The binder covers a surface of its target, a gamma-glutamylcyclotransferase AIG2-like domain-containing protein from Actinomycetota, that is formed by two separate, mostly helical stretches of sequence and their adjoining loops. The first stretch presents prolines and aromatic side chains beside a polar loop, and the second mixes aliphatic side chains with glutamates.

Target sequence: MSKQCRVVDEVFCYGTLLPGEQRWPFLAPFVLEHEPDQVSGRLYDTGLGYPAALFDRVGIIHGIRFRLESKRISEALTLLDEIEGAVEGLYHRVFLVTAMGFGVHAYQYGGDLKGLIDLPNGNWLAHQ

Starting design, a 71-residue minibinder: QRERFRRISAEGLREVLREALAQLAAMPPEEARARRPEYLGGHPVHRALIERVERQARTDPEIRELLRELQ

Modelled complex:
Amino acid sequence: MSKQCRVVDEVFCYGTLLPGEQRWPFLAPFVLEHEPDQVSGRLYDTGLGYPAALFDRVGIIHGIRFRLESKRISEALTLLDEIEGAVEGLYHRVFLVTAMGFGVHAYQYGGDLKGLIDLPNGNWLAHQ
Amino acid sequence: QRERFRRISAEGLREVLREALAQLAAMPPEEARARRPEYLGGHPVHRALIERVERQARTDPEIRELLRELQ
């Protein structure tokens, strides 16, 4: 019996990759559709113009789940890893299950926790 | 030191630049003017991306024109 490993082709974004934000152009070419969704975790403002998420903390993070072109998922994730990693060298891609039950890629902050500003509503766009 | 963003293809760069310009064109002119610097400049990641784009522009006329329009 062959086991087919399904490629995860959805990305959950909560910050600068969202439509209308400055990193959206890196994601937009790959997007087939999107929907509002939520993940468990805590959202912070870094004070540097972008958010930080810690998915192992109590809270709700609001964002958008994007389904990407399956044929291009490797290219898309390579580009997104560079954008998230090159910005700080401090984000890394993780796998999550969203509130609506979808498996997604998401970017968790791994940098210095000092100076992070708590966003208890978990909504980057509303905070700006 | 290794070249940043070398894994982004020329086609990928063209798609990103086209989307950035489309996004700016879709917003009110005064908002577009205020936000234009965010797309390829200001932040350290943006500077590295601009350098990568500029290198590609040496041999890619479409990227050269798109970069000119964005700046």

All structures and binding effects described here are computed, and none is measured. Each variant is made from, and compared with, the current lead, which is initially the starting design. Substitutions always refer to the binder.

## Variant 1: E19K and A20Y

The E19K, A20Y variant has lower predicted affinity for the target than the current lead. The substitutions reverse a charge and add an aromatic ring in the binder's first helix. Neither design can be placed reliably on the target, so contacts offer no explanation.

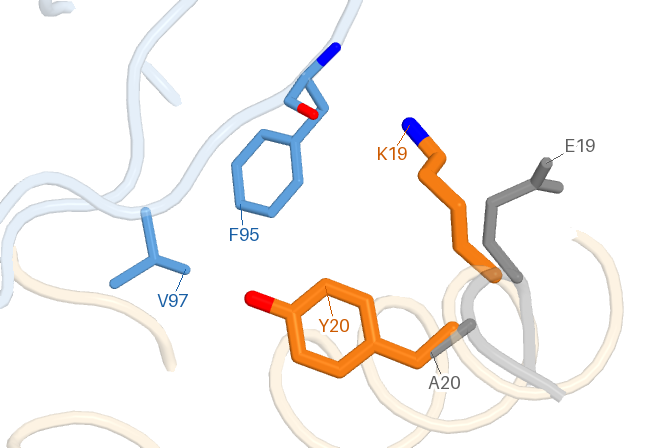
E19K and A20Y near target F95 and V97, with the lead overlaid on the variant's pose, old side chains in gray, new ones in orange and target residues in blue. Here and below, any dashes link polar atoms that lie close in one sampled model; the text counts only contacts that most of the models share.

## Variant 2: E15W, H43N and V45A

E15W, H43N and V45A yield a binder expected to grip the target less firmly than the current lead. The positions lie in the first helix, a loop and the third helix, respectively. The binding mode remains uncertain, and the three effects cannot be separated.

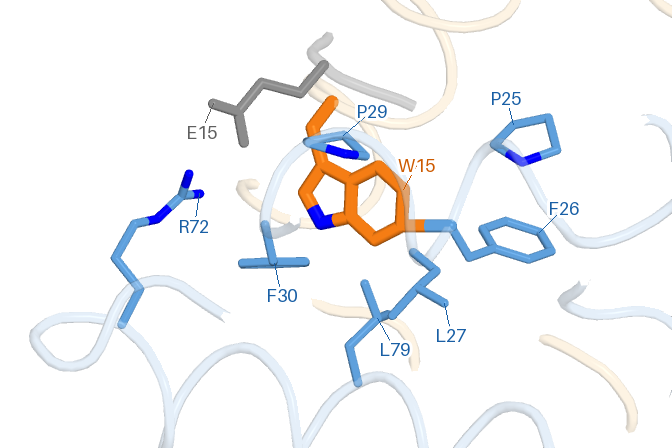
E15W with target P25, F26, P29, F30 and R72.

## Variant 3: E19F and Q23N

According to the model, E19F with Q23N likely diminishes binding. On the first helix, an acid becomes aromatic and an amide side chain shortens, with no dependable placement before or after.

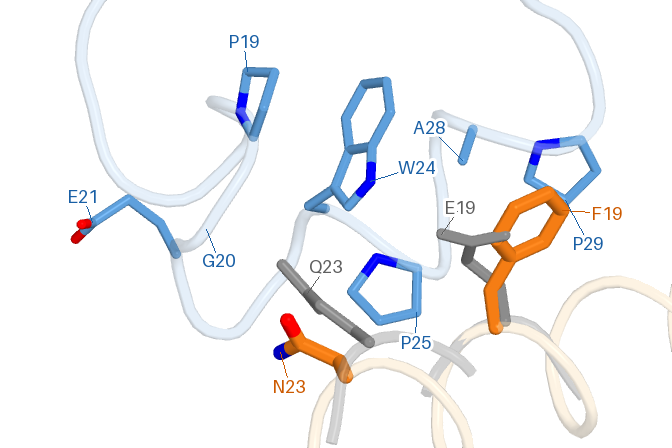
E19F and Q23N with target G20, E21, W24, P25 and P29.

## Variant 4: E19K and V45L

The predicted consequence of E19K and V45L is weakened binding. The charge reversal on the first helix is paired here with a larger aliphatic residue on the third, and the interface is again unresolved.

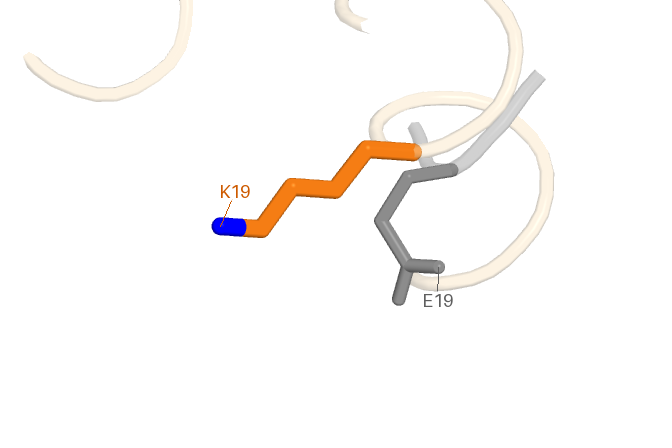
E19K, with the lead overlaid on the variant's pose and no target residue near enough to draw.

## Variant 5: E15H

With the current lead as the baseline, E15H lowers computed affinity. A largely neutral ring replaces a carboxylate on the first helix. The lost charge may matter, but there is no reliable complex in which to check.

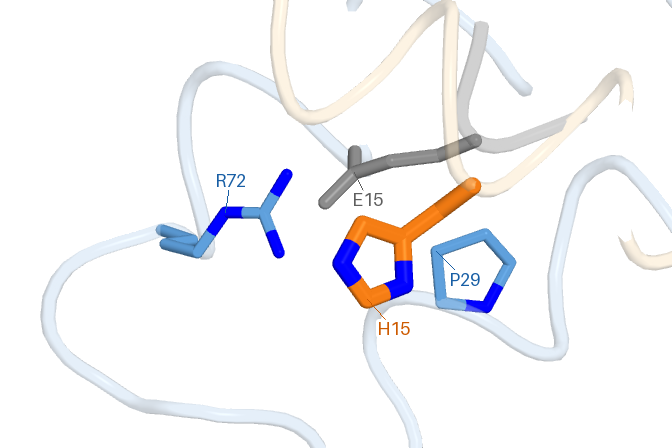
E15H with target P29 and R72.

## Variant 6: E19D

The modelled affinity of the E19D variant is lower than that of the current lead. Aspartate keeps the charge but is shorter and generally less favorable in a helix. Either property could contribute, although the contacts are still undefined.

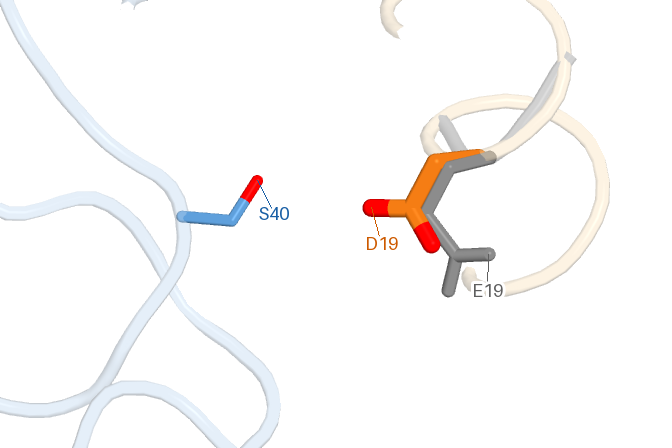
E19D near target S40, with the lead overlaid on the variant's pose.

## Variant 7: G12V and E19L

G12V and E19L yield a binder predicted to grip the target more firmly than the current lead. A defined binding mode now appears, in which binder V12 rests against target F30 and binder L19 against target P25 and P29. Nonpolar side chains on this face of the first helix plausibly suit the target's aromatic and proline rings better than glycine and glutamate do. Neither substitution is tested alone, and both are carried forward.

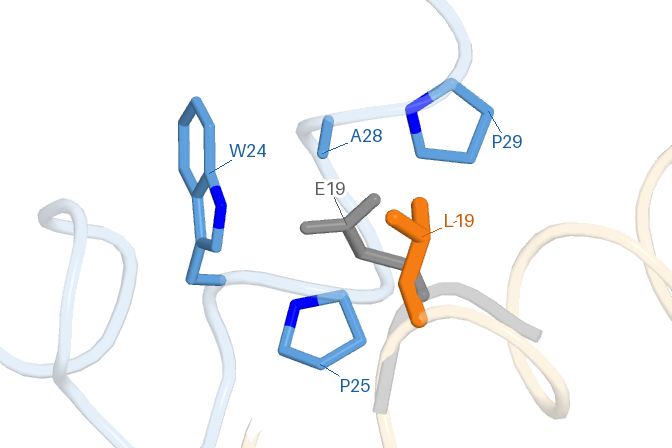
E19L with target W24, P25, A28 and P29.

## Variant 8: R4M and L49P

The model indicates that R4M with L49P likely diminishes binding severely. In the lead, binder loop residue R4 forms a salt bridge with target E82, and binder L49 in the third helix meets target F26. The variant has no reliable placement. Removing the charge and putting proline into a helix are both credible causes.

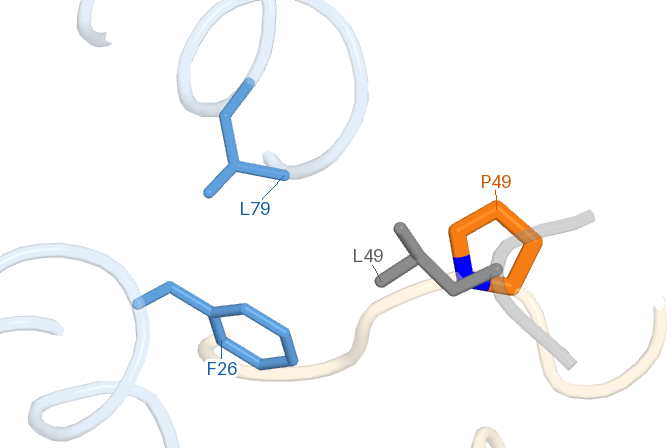
L49P near target F26 and L79, with the variant overlaid on the lead's pose.

## Variant 9: F5R and E15Y

The expected consequence of F5R and E15Y is greatly weakened binding. Binder F5, in the N-terminal loop, lies against target L79 and E82 in the lead, while binder E15 touches target P29. The variant loses its defined orientation. A charged group may be a poor replacement for a phenyl ring beside leucine, although the tyrosine could also contribute.

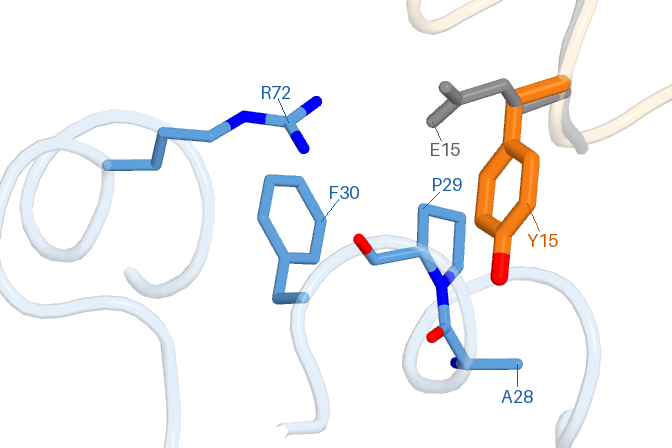
E15Y near target A28, P29, F30 and R72, with the variant overlaid on the lead's pose.

## Variant 10: R4M

Relative to the current lead, R4M alone sharply lowers predicted affinity. Methionine retains a long side chain but cannot form the salt bridge with target E82, and the binder no longer adopts a clear pose. This suggests that the ion pair helps anchor the N-terminal loop, and that proline is not needed to account for variant 8.

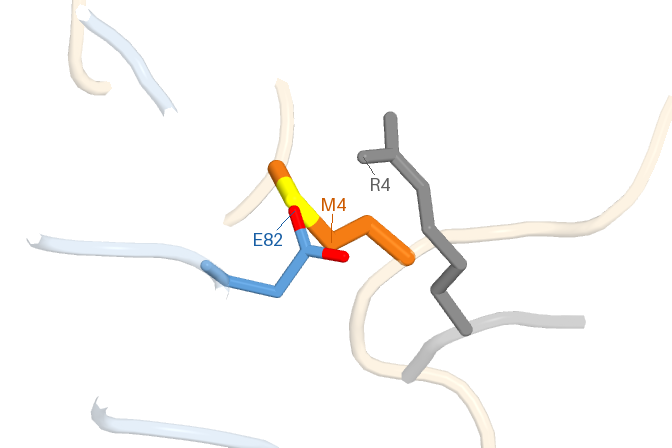
R4M near target E82, with the variant overlaid on the lead's pose.

## Variant 11: R4K, S9R and V16Y

The R4K, S9R, V16Y variant has much lower computed affinity than the current lead. In the lead, binder R4 pairs with target E82, the backbone of binder S9 hydrogen-bonds to target E75, and binder V16 sits against target P25 and F26. No contacts can be assigned afterward. Keeping a positive charge at position 4 is insufficient in this combination, perhaps because the larger residues at 9 and 16 crowd the interface.

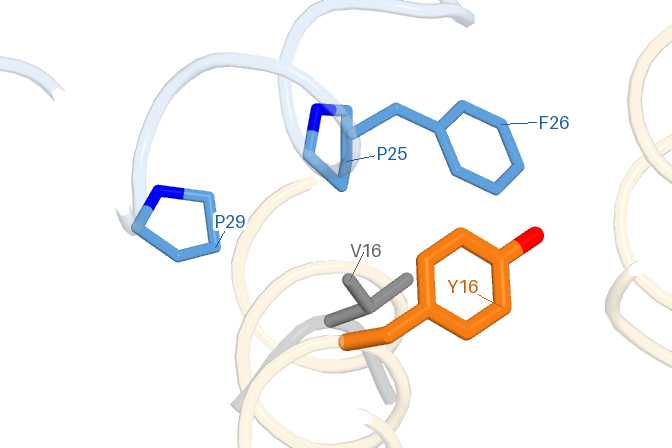
V16Y near target P25, F26 and P29, with the variant overlaid on the lead's pose.

## Variant 12: L19A

L19A yields a binder modelled to grip the target far more firmly than the current lead. Leucine reaches target P25 and P29, whereas alanine contacts only P25. Elsewhere, binder I8 gains contact with target L79, and binder Q23 ceases to rest on target P25. The smaller side chain may let the first helix and the preceding loop settle more favorably. L19A is carried forward.

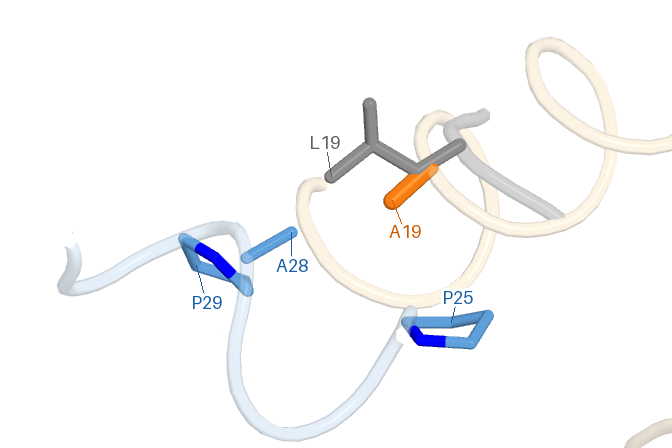
L19A with target P25, A28 and P29.

## Variant 13: I8V

From the model, I8V likely diminishes binding by a large margin. Binder I8 extends from the N-terminal loop to target T78 and L79, while valine, one carbon smaller, maintains no consistent contact. Both are nonpolar, so the reach of the side chain appears to matter.

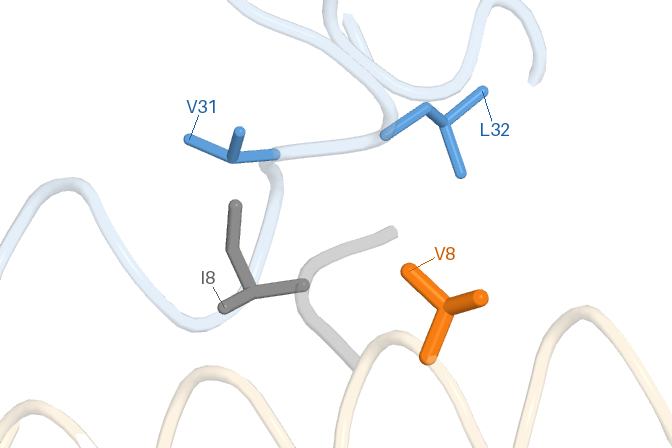
I8V near target V31 and L32, with the lead overlaid on the variant's pose.

## Variant 14: H43D and L49F

The predicted consequence of H43D and L49F is greatly strengthened binding. Binder loop residue H43 has no stable partner, whereas aspartate forms a salt bridge with target R23. Binder F49 keeps the contact that leucine makes with target F26, now between two aromatic rings.

Nearby, binder V45 gains contact with target R23, and binder H46 gains a hydrogen bond to the backbone of target Q22. Binder Q23 exchanges its hydrogen bond to the backbone of target G20 for contact with target P25. Charge pairing and aromatic packing may both help, but their shares are unknown. Both substitutions are carried forward.

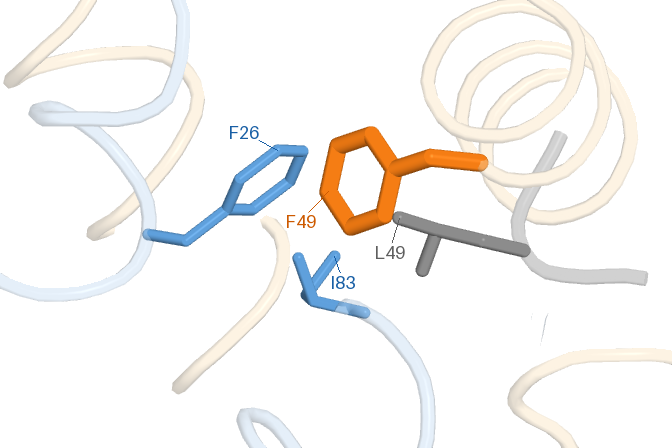
L49F with target F26 and I83.

## Variant 15: F5R, H46F and A48P

Against the current lead, F5R, H46F and A48P together lower expected affinity. Binder F5 contacts target L79, E82 and I83, and arginine holds none of them. In the third helix, binder F46 still lies against target Q22, R23 and F26 but lacks histidine's hydrogen bond to the Q22 backbone. Position 48 has no lasting contact in either design, though proline could distort the helix.

Binder R4 also loses its salt bridge with target E82. New contacts from binder R35, V45 and R52 to target Q22, F26 and E82, respectively, apparently do not compensate.

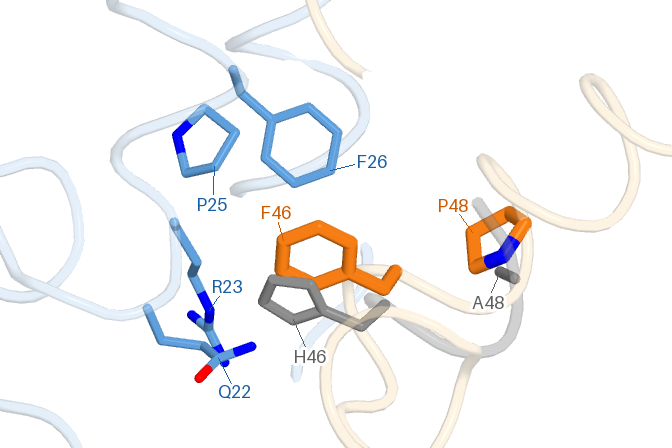
H46F and A48P with target Q22, R23, P25 and F26.

## Variant 16: R4I, S9Y and E15Y

Predicted affinity for the R4I, S9Y, E15Y variant is far below that of the current lead. The binder adopts a different pose, and position 4 loses its salt bridge with target E82. Position 9 trades a hydrogen bond with target E75 for one with E82, while lying against target T78 and L79. Position 15 leaves target P29 and a salt bridge with target R72 to meet target Q22, R23 and F26, hydrogen-bonding to R23. The tyrosines thus find partners, but seemingly in a poorer overall arrangement.

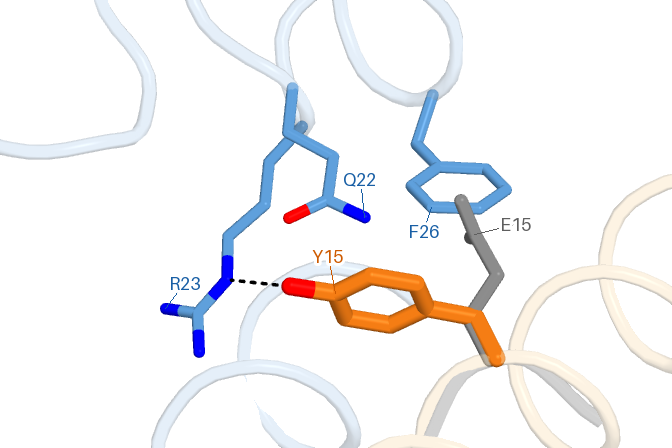
E15Y near target Q22, R23 and F26, with the lead overlaid on the variant's pose.

## Variant 17: F5N, E15L and R35Q

F5N, E15L and R35Q yield a binder expected to hold the target much less firmly than the current lead. They remove the ring that meets target L79, E82 and I83, the charge that pairs with target R72, and the second-helix arginine that hydrogen-bonds to the backbone of target G20. No dependable pose remains, and any of these losses could contribute.

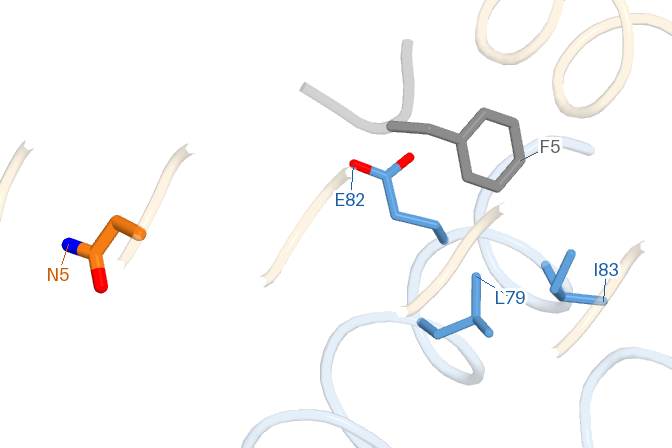
F5N near target L79, E82 and I83, with the variant overlaid on the lead's pose.

## Variant 18: R7G, P37A and H46W

According to the model, the combination of R7G, P37A and H46W likely enhances binding. Tryptophan, which like histidine has a ring NH, preserves the hydrogen bond to the backbone of target Q22, and its packing shifts from target Q22, R23 and F26 to P25 and F26. Binder loop position 7 gives up contact with target T78, and position 37 in the second helix has no persistent contact before or after.

Binder R2 gains salt bridges with target E82 and E88 and touches target V87, while binder Q23 leaves target W24. The gain could arise from the larger ring, a rearranged N-terminal loop or both. All three substitutions are carried forward.

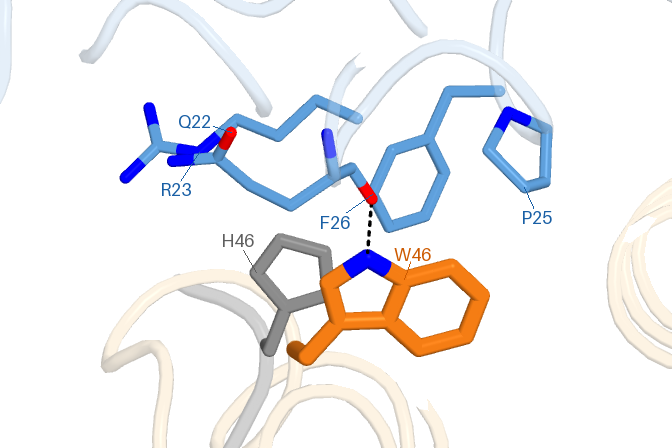
H46W with target Q22, R23, P25 and F26.

## Variant 19: R2H and V16A

The computed consequence of R2H and V16A is roughly preserved binding. Binder H2 only grazes target E82, losing arginine's salt bridges and its contact with target V87. Binder A16 retains target F26 but no longer reaches P25. These losses do not explain the similar outcome, and the contacts may be dispensable here. The current lead is retained.

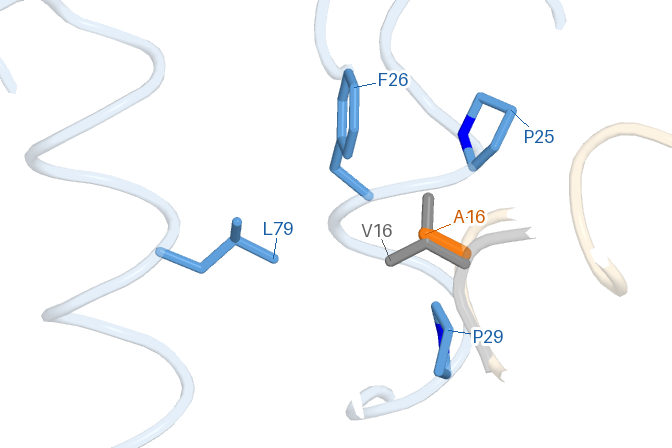
V16A with target P25, F26, P29 and L79.

## The final design and the target's preferences

Variant 18 is the best design overall and is predicted to bind far better than the start, with a confidently modelled interface. It differs from the start by R7G, G12V, E19A, P37A, H43D, H46W and L49F.

Final sequence: QRERFRGISAEVLREVLRAALAQLAAMPPEEARARRAEYLGGDPVWRAFIERVERQARTDPEIRELLRELQ

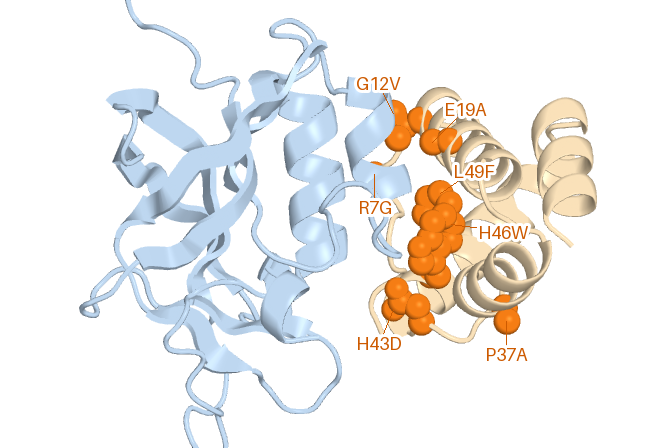
The final complex, with the target in pale blue, the binder in pale orange and side chains that differ from the start as orange spheres.

The predictions favor nonpolar coverage of both target stretches. Binder V12, V16, A19 and A20 cover target P25, F26 and F30, and binder V45, W46 and F49 converge on target F26. From the N-terminal loop, binder F5 and I8 cover target T78, L79 and I83. Single substitutions indicate that size must suit the site, with alanine preferred to leucine at 19 and isoleucine to valine at 8. Support for aromatic residues at 5 and 49, and for a hydrogen-bonding ring at 46, comes only from combined substitutions.

Around this core, the predictions favor complementary charges: arginine at 4 for target E82 and, on less direct evidence, acids at 15 and 43 for target R72 and R23. Histidine at 2 with alanine at 16 appears tolerated. The predictions argue against removing the charge at 4 or shortening residue 8. They also disfavor the tested combinations that place a polar residue at 5, tyrosine at 9, 15 or 16, or proline at 48 or 49 in the third helix.